Biochemist: A glycine lies exposed in the middle of this helical site, with a binder tryptophan and tyrosine resting against it. The target is a DUF2383 domain-containing protein from Pirellulimonas nuda: MTSQPTPMAAVSVAALDRVQQLLRSSFVRYLAQTSRLAAAEDQTLTTLHDIADDQQDMADRLAEQLRGLDGMPGAGAYPMAFTDSHDLALGYLLQRAVKRQREDAAALRAEAERPGLTRTAKMLLEEAHGMTLGHLQVLESEIQSSSAAAASRARQ

The starting minibinder is: SEKERMIRKIKRKLEWIFYFALDILEDMKKEDDVDPEEYKLVKKLAEEALKLIKEAEEILKEL

This is the structural model for those sequences.
């Protein structure tokens, strides 16, 4: 009995693995784990944690799928550049999160459009892409709400 | 505000569903033999999700 993967399984394992690592090591997950945000507005911190939890849950689903295709999920690592955010104001951090989220959505779209994916892998990657675009809208709304609140306080 | 947080959570899930449905619709357009009834159903689900997102936004304005 051969243990060599089919071409579709191999393509799917690689795409699923790249995306599950991307989600586990996202900038939002990094921000949610740092104590620097402990003094942020309760809503903003809650929103970041909720997005980070969604990303973790989706990464776990992607990892489960690739294990089912006899793949081994990688651990991922936060980019070193994330550590440059330690002393930045919340508004700037949210702008960086939006920028990174757009980049992640584009990378996810590219993975979901890769030829040779199994149907199940493609559907899960498309779900992950939809999640990532939904989170982008949430982050953009947080920036708008935060800016309006700051402007209102300044006029008092 | 537990109510506001719950509504934001629901809205987040609806946005996820909406964009996922858009990806499915794009895939269906690429197929030569797409079932028009299935396409209409997915499109209707996307439209309903968008309506619910807008309703959630209006509720949040009132809080």
């Amino acid at each position: 009995m051969t243990s060599q993967p089919t071409p579709m399984a191999a393509v799917s394992v690689a795409a699923l693995d790249r995306v599950q690592q991307l989600l586990r090591s996202s900038f939002v997950r990094y921000l949610a784990q740092t104590s620097r945000l402990a003094a942020a507005e309760d809503q903003t911190l809650t929103t970041l944690h909720d997005i980070a939890d969604d990303q973790q849950d989706m990464a776990d689903r992607l990892a489960e799928q690739l294990r089912g295709l006899d793949g081994m999920p990688g651990a991922g690592a936060y980019p070193m550049a994330f550590t440059d955010s330690h002393d930045l104001a919340l508004g700037y951090l949210l702008q960086r999160a939006v920028k990174r989220q757009r980049e992640d959505a584009a990378a996810l779209r590219a993975e979901a459009e890769r030829p040779g994916l199994t149907r199940t892998a493609k559907m899960l990657l498309e779900e992950a892409h939809g999640m990532t675009l939904g989170h982008l809208q949430v982050l953009e709304s947080e920036i708008q709400s935060s800016s309006a609140a700051a402007a209102s306080r300044a006029r008092q | 505000s537990e109510k506001e947080r719950m509504i934001r959570k629901i809205k987040r899930k609806l946005e996820w569903i909406f964009y996922f449905a858009l990806d499915i619709l794009e895939d269906m357009k690429k197929e030569d033999d797409v079932d028009p009834e299935e396409y209409k159903l997915v499109k209707k689900l996307a439209e309903e999700a968008l309506k619910l997102i807008k309703e959630a936004e209006e509720i949040l304005k009132e809080l």

Structural biologist: That is the target's Gly130, and the binder meets the site with its first helix. Every statement about binding here comes from a predicted interface, so structures and outcomes alike are computed, not measured.

Biochemist: Is p.Arg8Gln + p.Phe20Val in the binder expected to increase affinity?

Structural biologist: No; a large decrease is expected. Arg8 hydrogen-bonds to target Gln43, and Phe20 lies against target Met123, Glu126 and Glu127. The mutant has no reliable placement, and I cannot separate the effects of the two mutations.

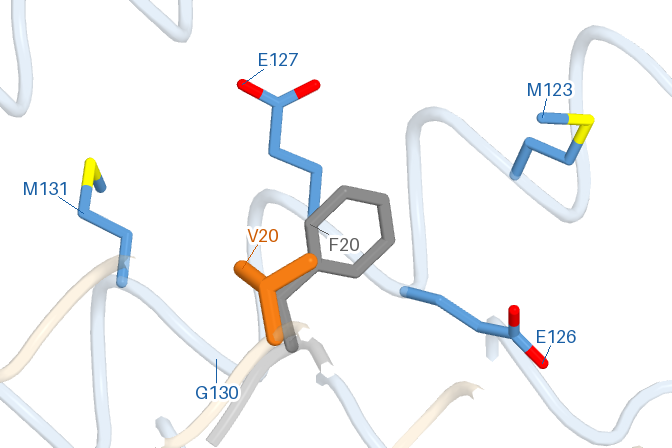
The p.Phe20Val mutation near target Met123, Glu126 and Glu127, with the old side chain gray, the new one orange and target residues blue. Dashes in these pictures mark polar contacts in a single prediction; the description keeps to bonds found in a majority of the models.

Biochemist: Relative to the working design, still the starting sequence, is p.Phe20Leu predicted to be tighter or looser?

Structural biologist: Much looser, with no dependable pose. Leucine is hydrophobic too, so I infer that the patch around target Met123 needs the breadth of the phenyl ring.

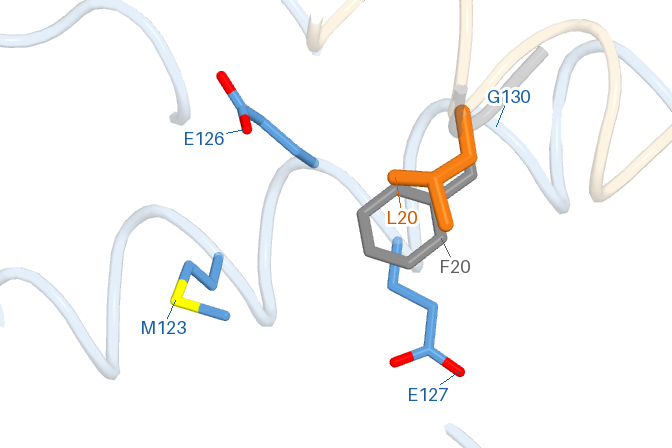
The p.Phe20Leu mutation beside target Met123, Glu126 and Glu127.

Biochemist: Does p.Arg5Leu improve predicted binding?

Structural biologist: No, it's roughly neutral. Leucine keeps arginine's contact with target Thr46 and adds Gln43. Elsewhere, binder Lys9 gains a salt bridge to target Asp50, while binder Tyr19 loses its hydrogen bond to target Gln137, so the changes may cancel.

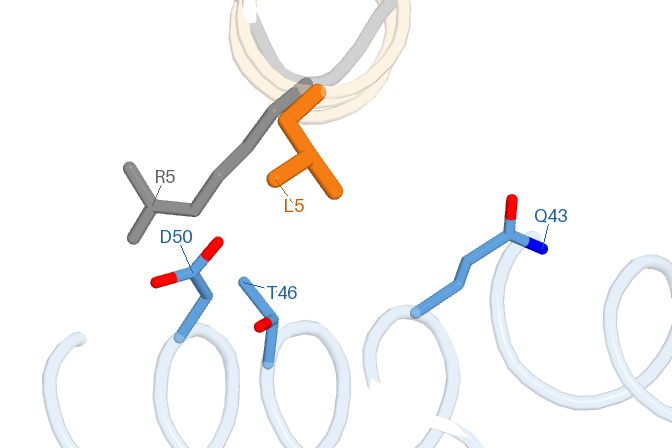
The p.Arg5Leu mutation with target Gln43, Thr46 and Asp50.

Biochemist: Is p.Arg12Glu expected to raise affinity?

Structural biologist: No; a steep fall is expected. Arg12 forms salt bridges with target Asp50 and Asp54 and leans on His135 and Val138. The mutant cannot be placed with confidence, probably because glutamate brings negative charge up to those aspartates.

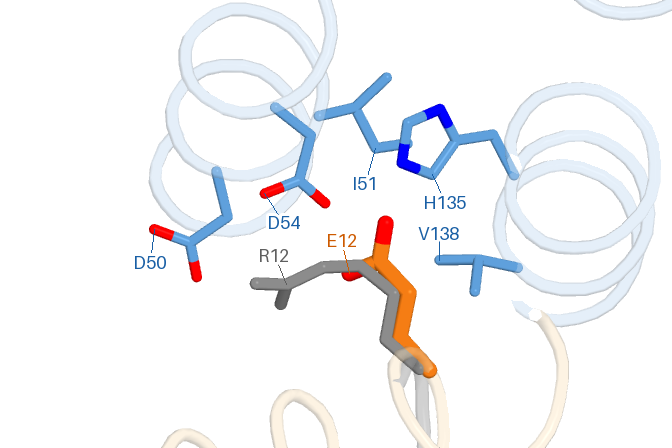
The p.Arg12Glu mutant laid onto the earlier pose, with target Asp50, Asp54, His135 and Val138.

Biochemist: Is p.Tyr19Gln + p.Phe20Met modelled as tighter or looser than the working design?

Structural biologist: Far looser. Tyr19 covers target Gly130, Leu133 and Gly134 and hydrogen-bonds to Gln137. Both it and Phe20 give up rigid rings for flexible chains, and no trustworthy pose emerges. Either loss could be responsible.

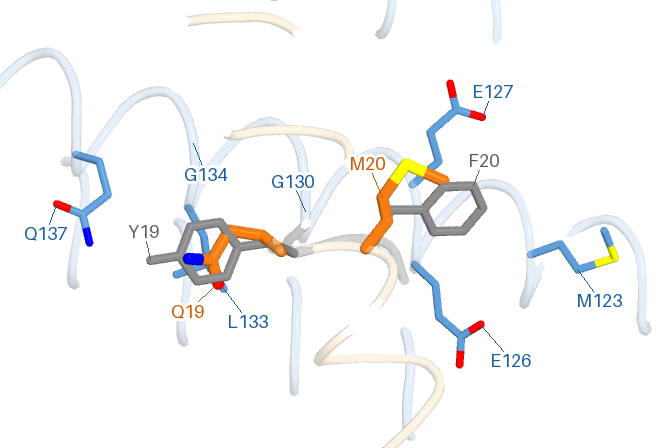
The p.Tyr19Gln + p.Phe20Met mutations along target Met123, Glu126, Gly130, Leu133 and Gln137.

Biochemist: Does p.Trp16Val help predicted binding?

Structural biologist: No, it makes it much worse. Trp16 spans target Asp54, Met58, Glu127, Gly130 and Met131, and hydrogen-bonds to the backbone of Glu127. Valine has neither that reach nor a side-chain donor, which may be why its placement is uncertain.

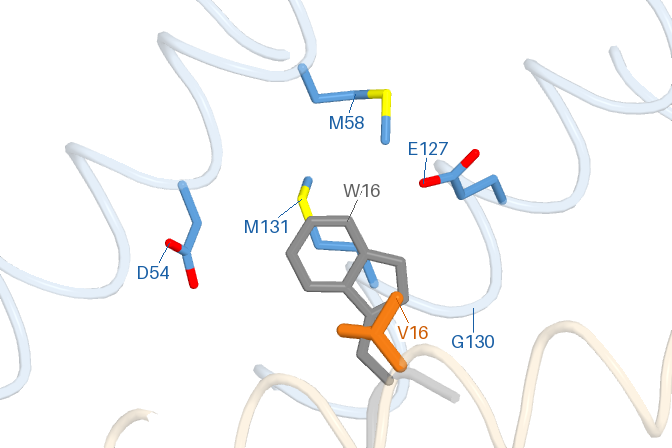
The p.Trp16Val mutation among target Asp54, Met58, Glu127, Gly130 and Met131.

Biochemist: Should we expect higher affinity from p.Tyr19Leu?

Structural biologist: No; expect a large drop, with no convincing pose. Lacking side chains, target Gly130 and Gly134 leave a flat stretch of helix. A ring presumably covers it better than branched leucine, which also cannot hydrogen-bond to Gln137.

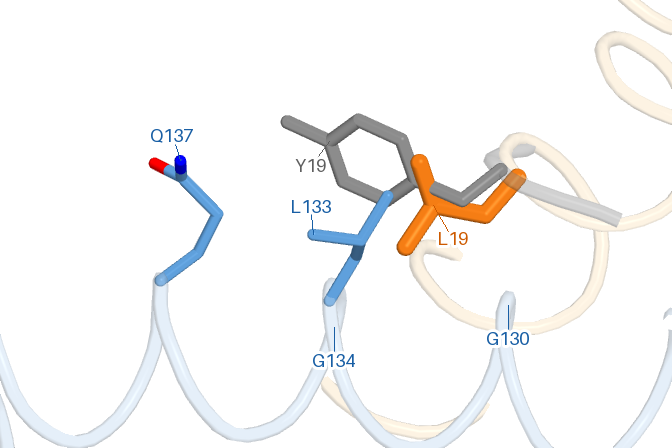
The p.Tyr19Leu mutant laid onto the earlier pose, with target Gly130, Leu133, Gly134 and Gln137.

Biochemist: Is p.Glu15Thr + p.Tyr19Phe predicted to bind more tightly or more loosely?

Structural biologist: More loosely. Glu15 only grazes the target, whereas threonine sits against its Gly134. Phenylalanine still covers target Gly130, Leu133 and Gly134 but loses Gln137, and binder Arg12 leaves target Val138. The ring seems to preserve the pose; the missing hydroxyl may explain the cost, though threonine could contribute.

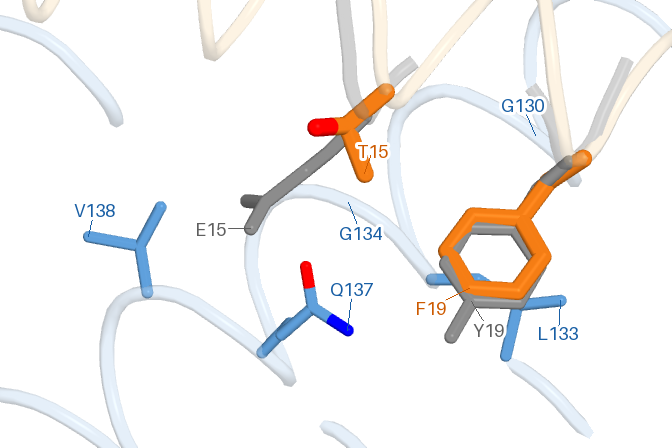
The p.Glu15Thr + p.Tyr19Phe mutations near target Gly130, Leu133, Gly134 and Gln137.

Biochemist: Does p.Lys13Asn improve binding in the model?

Structural biologist: No, it makes it worse. Lys13 forms a salt bridge with target Asp54, whereas the shorter, neutral asparagine makes no lasting contact. That charge pair appears to be useful.

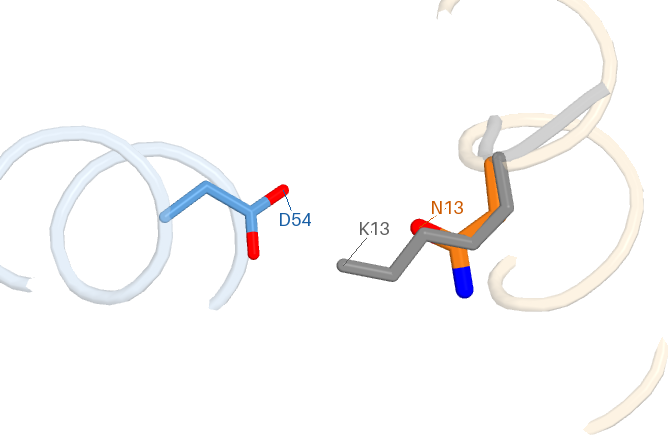
The p.Lys13Asn mutation opposite target Asp54.

Biochemist: Is p.Glu15Ala expected to increase affinity?

Structural biologist: Yes, an increase is expected. Glutamate merely brushes target Gly130, Gly134, Gln137 and Val138, while alanine settles against Gly134. A methyl group probably suits this close approach of helices better than a long, charged chain. This mutant becomes the working design.

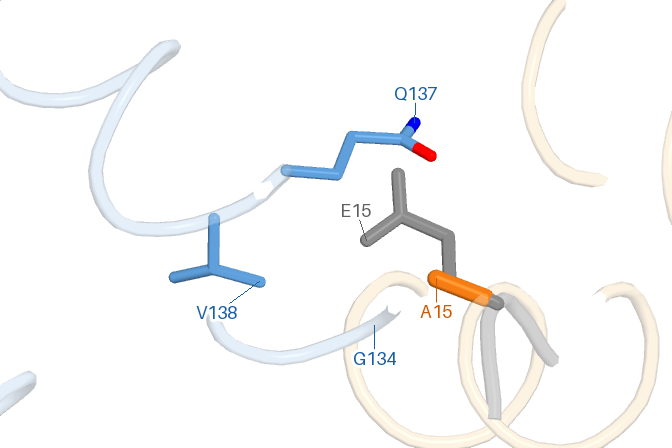
The p.Glu15Ala mutation facing target Gly134, Gln137 and Val138.

Biochemist: Against that new working design, is p.Arg12Leu predicted to be tighter or looser?

Structural biologist: Neither; predicted affinity about matches. Leucine forfeits the salt bridges but keeps contact with target Asp50, His135 and Val138 and adds Ile51. Binder Lys9 reaches target Asp50, while binder Trp16 loses target Gly130 and its hydrogen bond to the Glu127 backbone. Hydrophobic packing can apparently stand in for positive charge here.

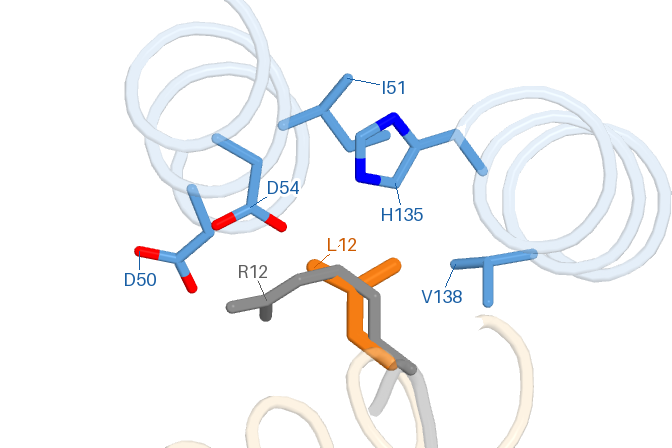
The p.Arg12Leu mutation among target Asp50, Ile51, Asp54, His135 and Val138.

Biochemist: Does p.Arg5His improve predicted binding?

Structural biologist: No, it changes little. In the working design, Arg5 touches target Thr46 and also pairs with Asp50. Histidine keeps only Thr46, suggesting that this peripheral salt bridge is worth little.

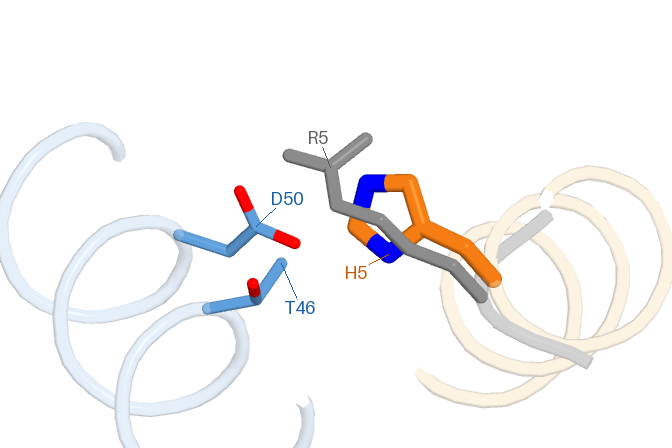
The p.Arg5His mutation beside target Thr46 and Asp50.

Biochemist: Is a gain in affinity expected from p.Tyr19Ile?

Structural biologist: No; a large loss is expected, and the pose is unresolved. Like leucine, isoleucine offers no flat face for the target's glycines and no hydroxyl for its Gln137, so hydrophobicity alone looks insufficient.

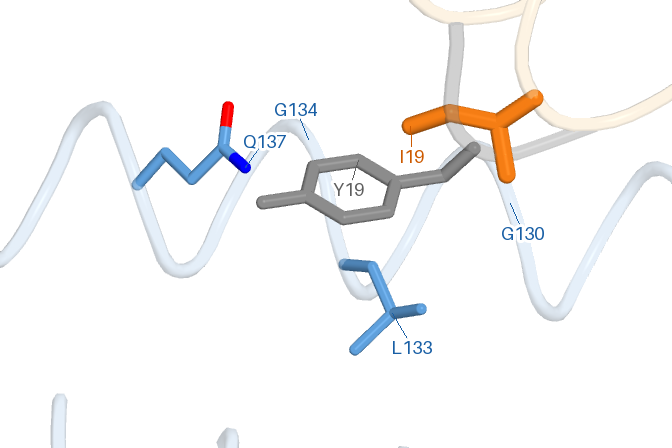
The p.Tyr19Ile mutation over target Gly130, Leu133, Gly134 and Gln137.

Biochemist: Does p.Phe20Lys come out tighter or looser in the prediction?

Structural biologist: Much looser, with no credible placement. Target Glu126 and Glu127 might seem to invite a positive charge, but Phe20 probably uses their carbon chains, along with Met123, as a packing surface that lysine covers poorly.

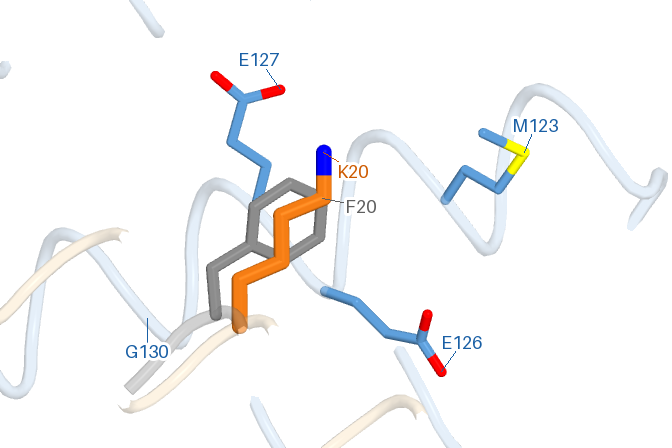
The p.Phe20Lys mutation near target Met123, Glu126 and Glu127.

Biochemist: Is binding predicted to improve with p.Ala15Ser + p.Phe20Leu?

Structural biologist: No, it becomes far worse. Serine trades alanine's contact with target Gly134 for a hydrogen bond to Gln137, while binder Tyr19 loses its own. Leucine touches target Glu126 and Glu127 but misses Met123. Binder Trp16 and Asp23 also lose packing, and binder Glu26 approaches the like-charged target Glu113. Leucine alone was very costly earlier, so serine's share is unclear.

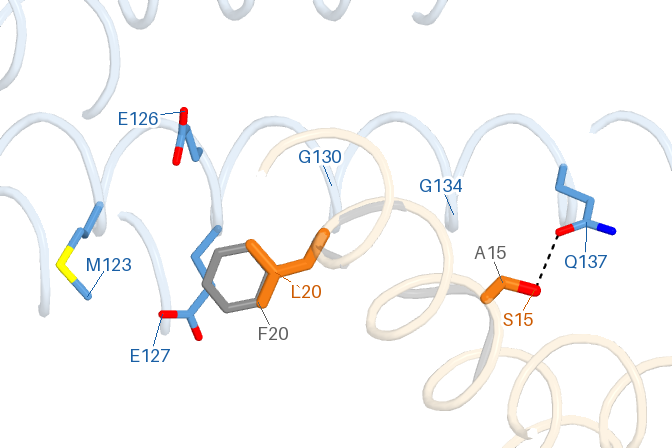
The p.Ala15Ser + p.Phe20Leu mutations with target Met123, Glu126, Glu127, Gly134 and Gln137.

Biochemist: Is p.Phe20Tyr + p.Glu57Lys expected to strengthen binding?

Structural biologist: No; a marked weakening is expected. Tyrosine keeps target Glu126 and Glu127, but both it and binder Ile24 are off target Met123, and binder Tyr19 loses its hydrogen bond. Glu57, on the binder's second helix, only skims target Gln137, and lysine makes no stable contact. I suspect the added hydroxyl fits badly, but it is not tested alone.

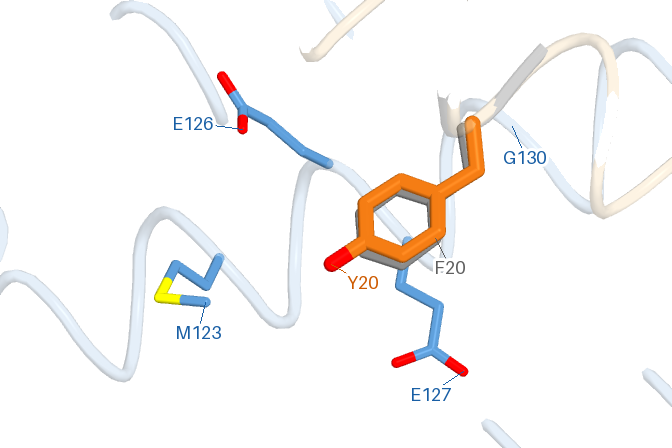
The p.Phe20Tyr mutation beside target Met123, Glu126 and Glu127.

Biochemist: Next to the working design, is p.Trp16His + p.Tyr19Arg modelled as tighter or looser?

Structural biologist: Far looser, and its position on the target is uncertain. Histidine offers less surface than tryptophan to target Met58 and Met131, and arginine replaces the ring over the glycines with a charged chain. Either could undo the interface.

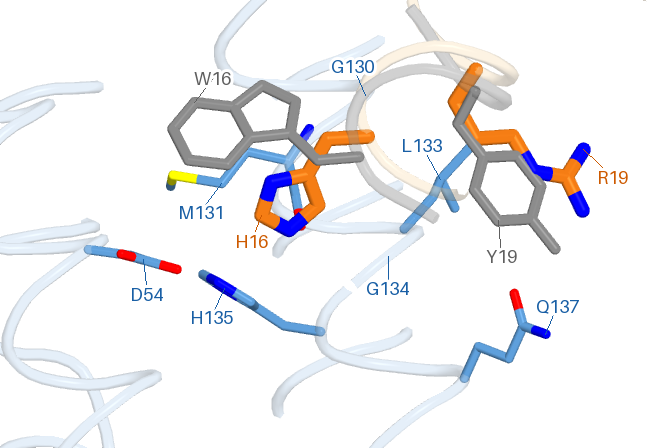
The p.Trp16His + p.Tyr19Arg mutations near target Asp54, Gly130, Met131, Gly134 and Gln137.

Biochemist: Does p.Asp23Ile + p.Asp27Arg improve predicted binding?

Structural biologist: Yes. Both aspartates lie close to target Glu126, like charge beside like. Isoleucine gives up Asp23's hydrogen bond to target His129 but nestles against His129 and Glu126. Arginine lies along target Lys122 and forms a salt bridge with Glu126. Binder Trp16 loses target Gly130 and now hydrogen-bonds to the side chain of Glu127 instead of its backbone. Turning repulsion into attraction plausibly explains the gain, though neither mutation is isolated. Both join the working design.

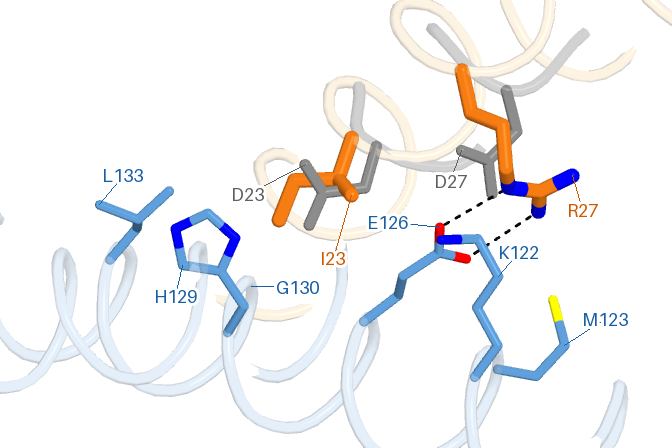
The p.Asp23Ile + p.Asp27Arg mutations facing target Lys122, Glu126 and His129.

Biochemist: From there, is p.Arg5Ile + p.Tyr19Val expected to increase affinity?

Structural biologist: No; a large decrease is expected, without a reliable pose. Arg5 contacts target Thr46 and Asp50, but its earlier replacements were tolerated. The likelier cause is valine, which can neither cover the target's glycines as Tyr19 does nor hydrogen-bond to Gln137.

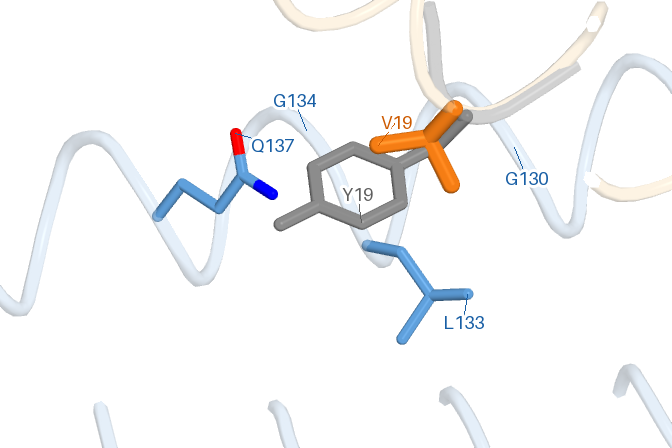
The p.Tyr19Val mutation over target Gly130, Leu133, Gly134 and Gln137.

Biochemist: Which design is best overall?

Structural biologist: The one carrying p.Glu15Ala + p.Asp23Ile + p.Asp27Arg, which has a confidently modelled interface and is predicted to bind far better than the start: SEKERMIRKIKRKLAWIFYFALIILERMKKEDDVDPEEYKLVKKLAEEALKLIKEAEEILKEL

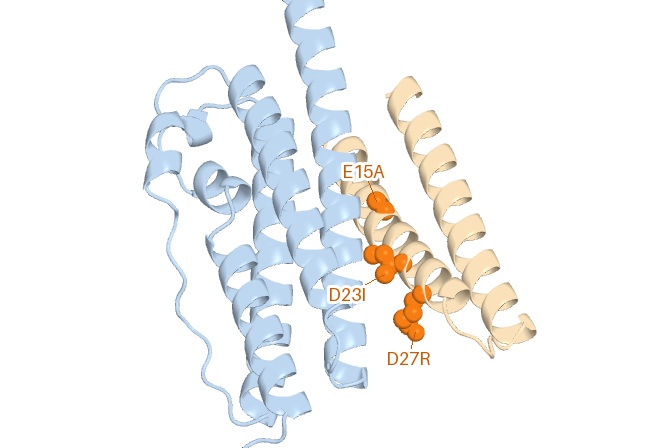
The whole final complex, with the target pale blue, the binder pale orange and side chains that differ from the start as orange spheres.

Biochemist: So what does this target want from a binder?

Structural biologist: The predictions favor an aromatic core on one helix: Trp16 against target Met58 and Met131, Tyr19 across Gly130 and Gly134 with its hydroxyl at Gln137, and Phe20 on Met123. Beside that core they favor a small alanine at binder position 15, Lys13 for target Asp54, and Ile23 together with Arg27 around target Glu126. Binder position 12 accepts arginine or leucine, and position 5 is permissive. They argue against replacing the aromatic rings with aliphatic or charged chains, and against placing acidic residues opposite target Asp50, Asp54 or Glu126.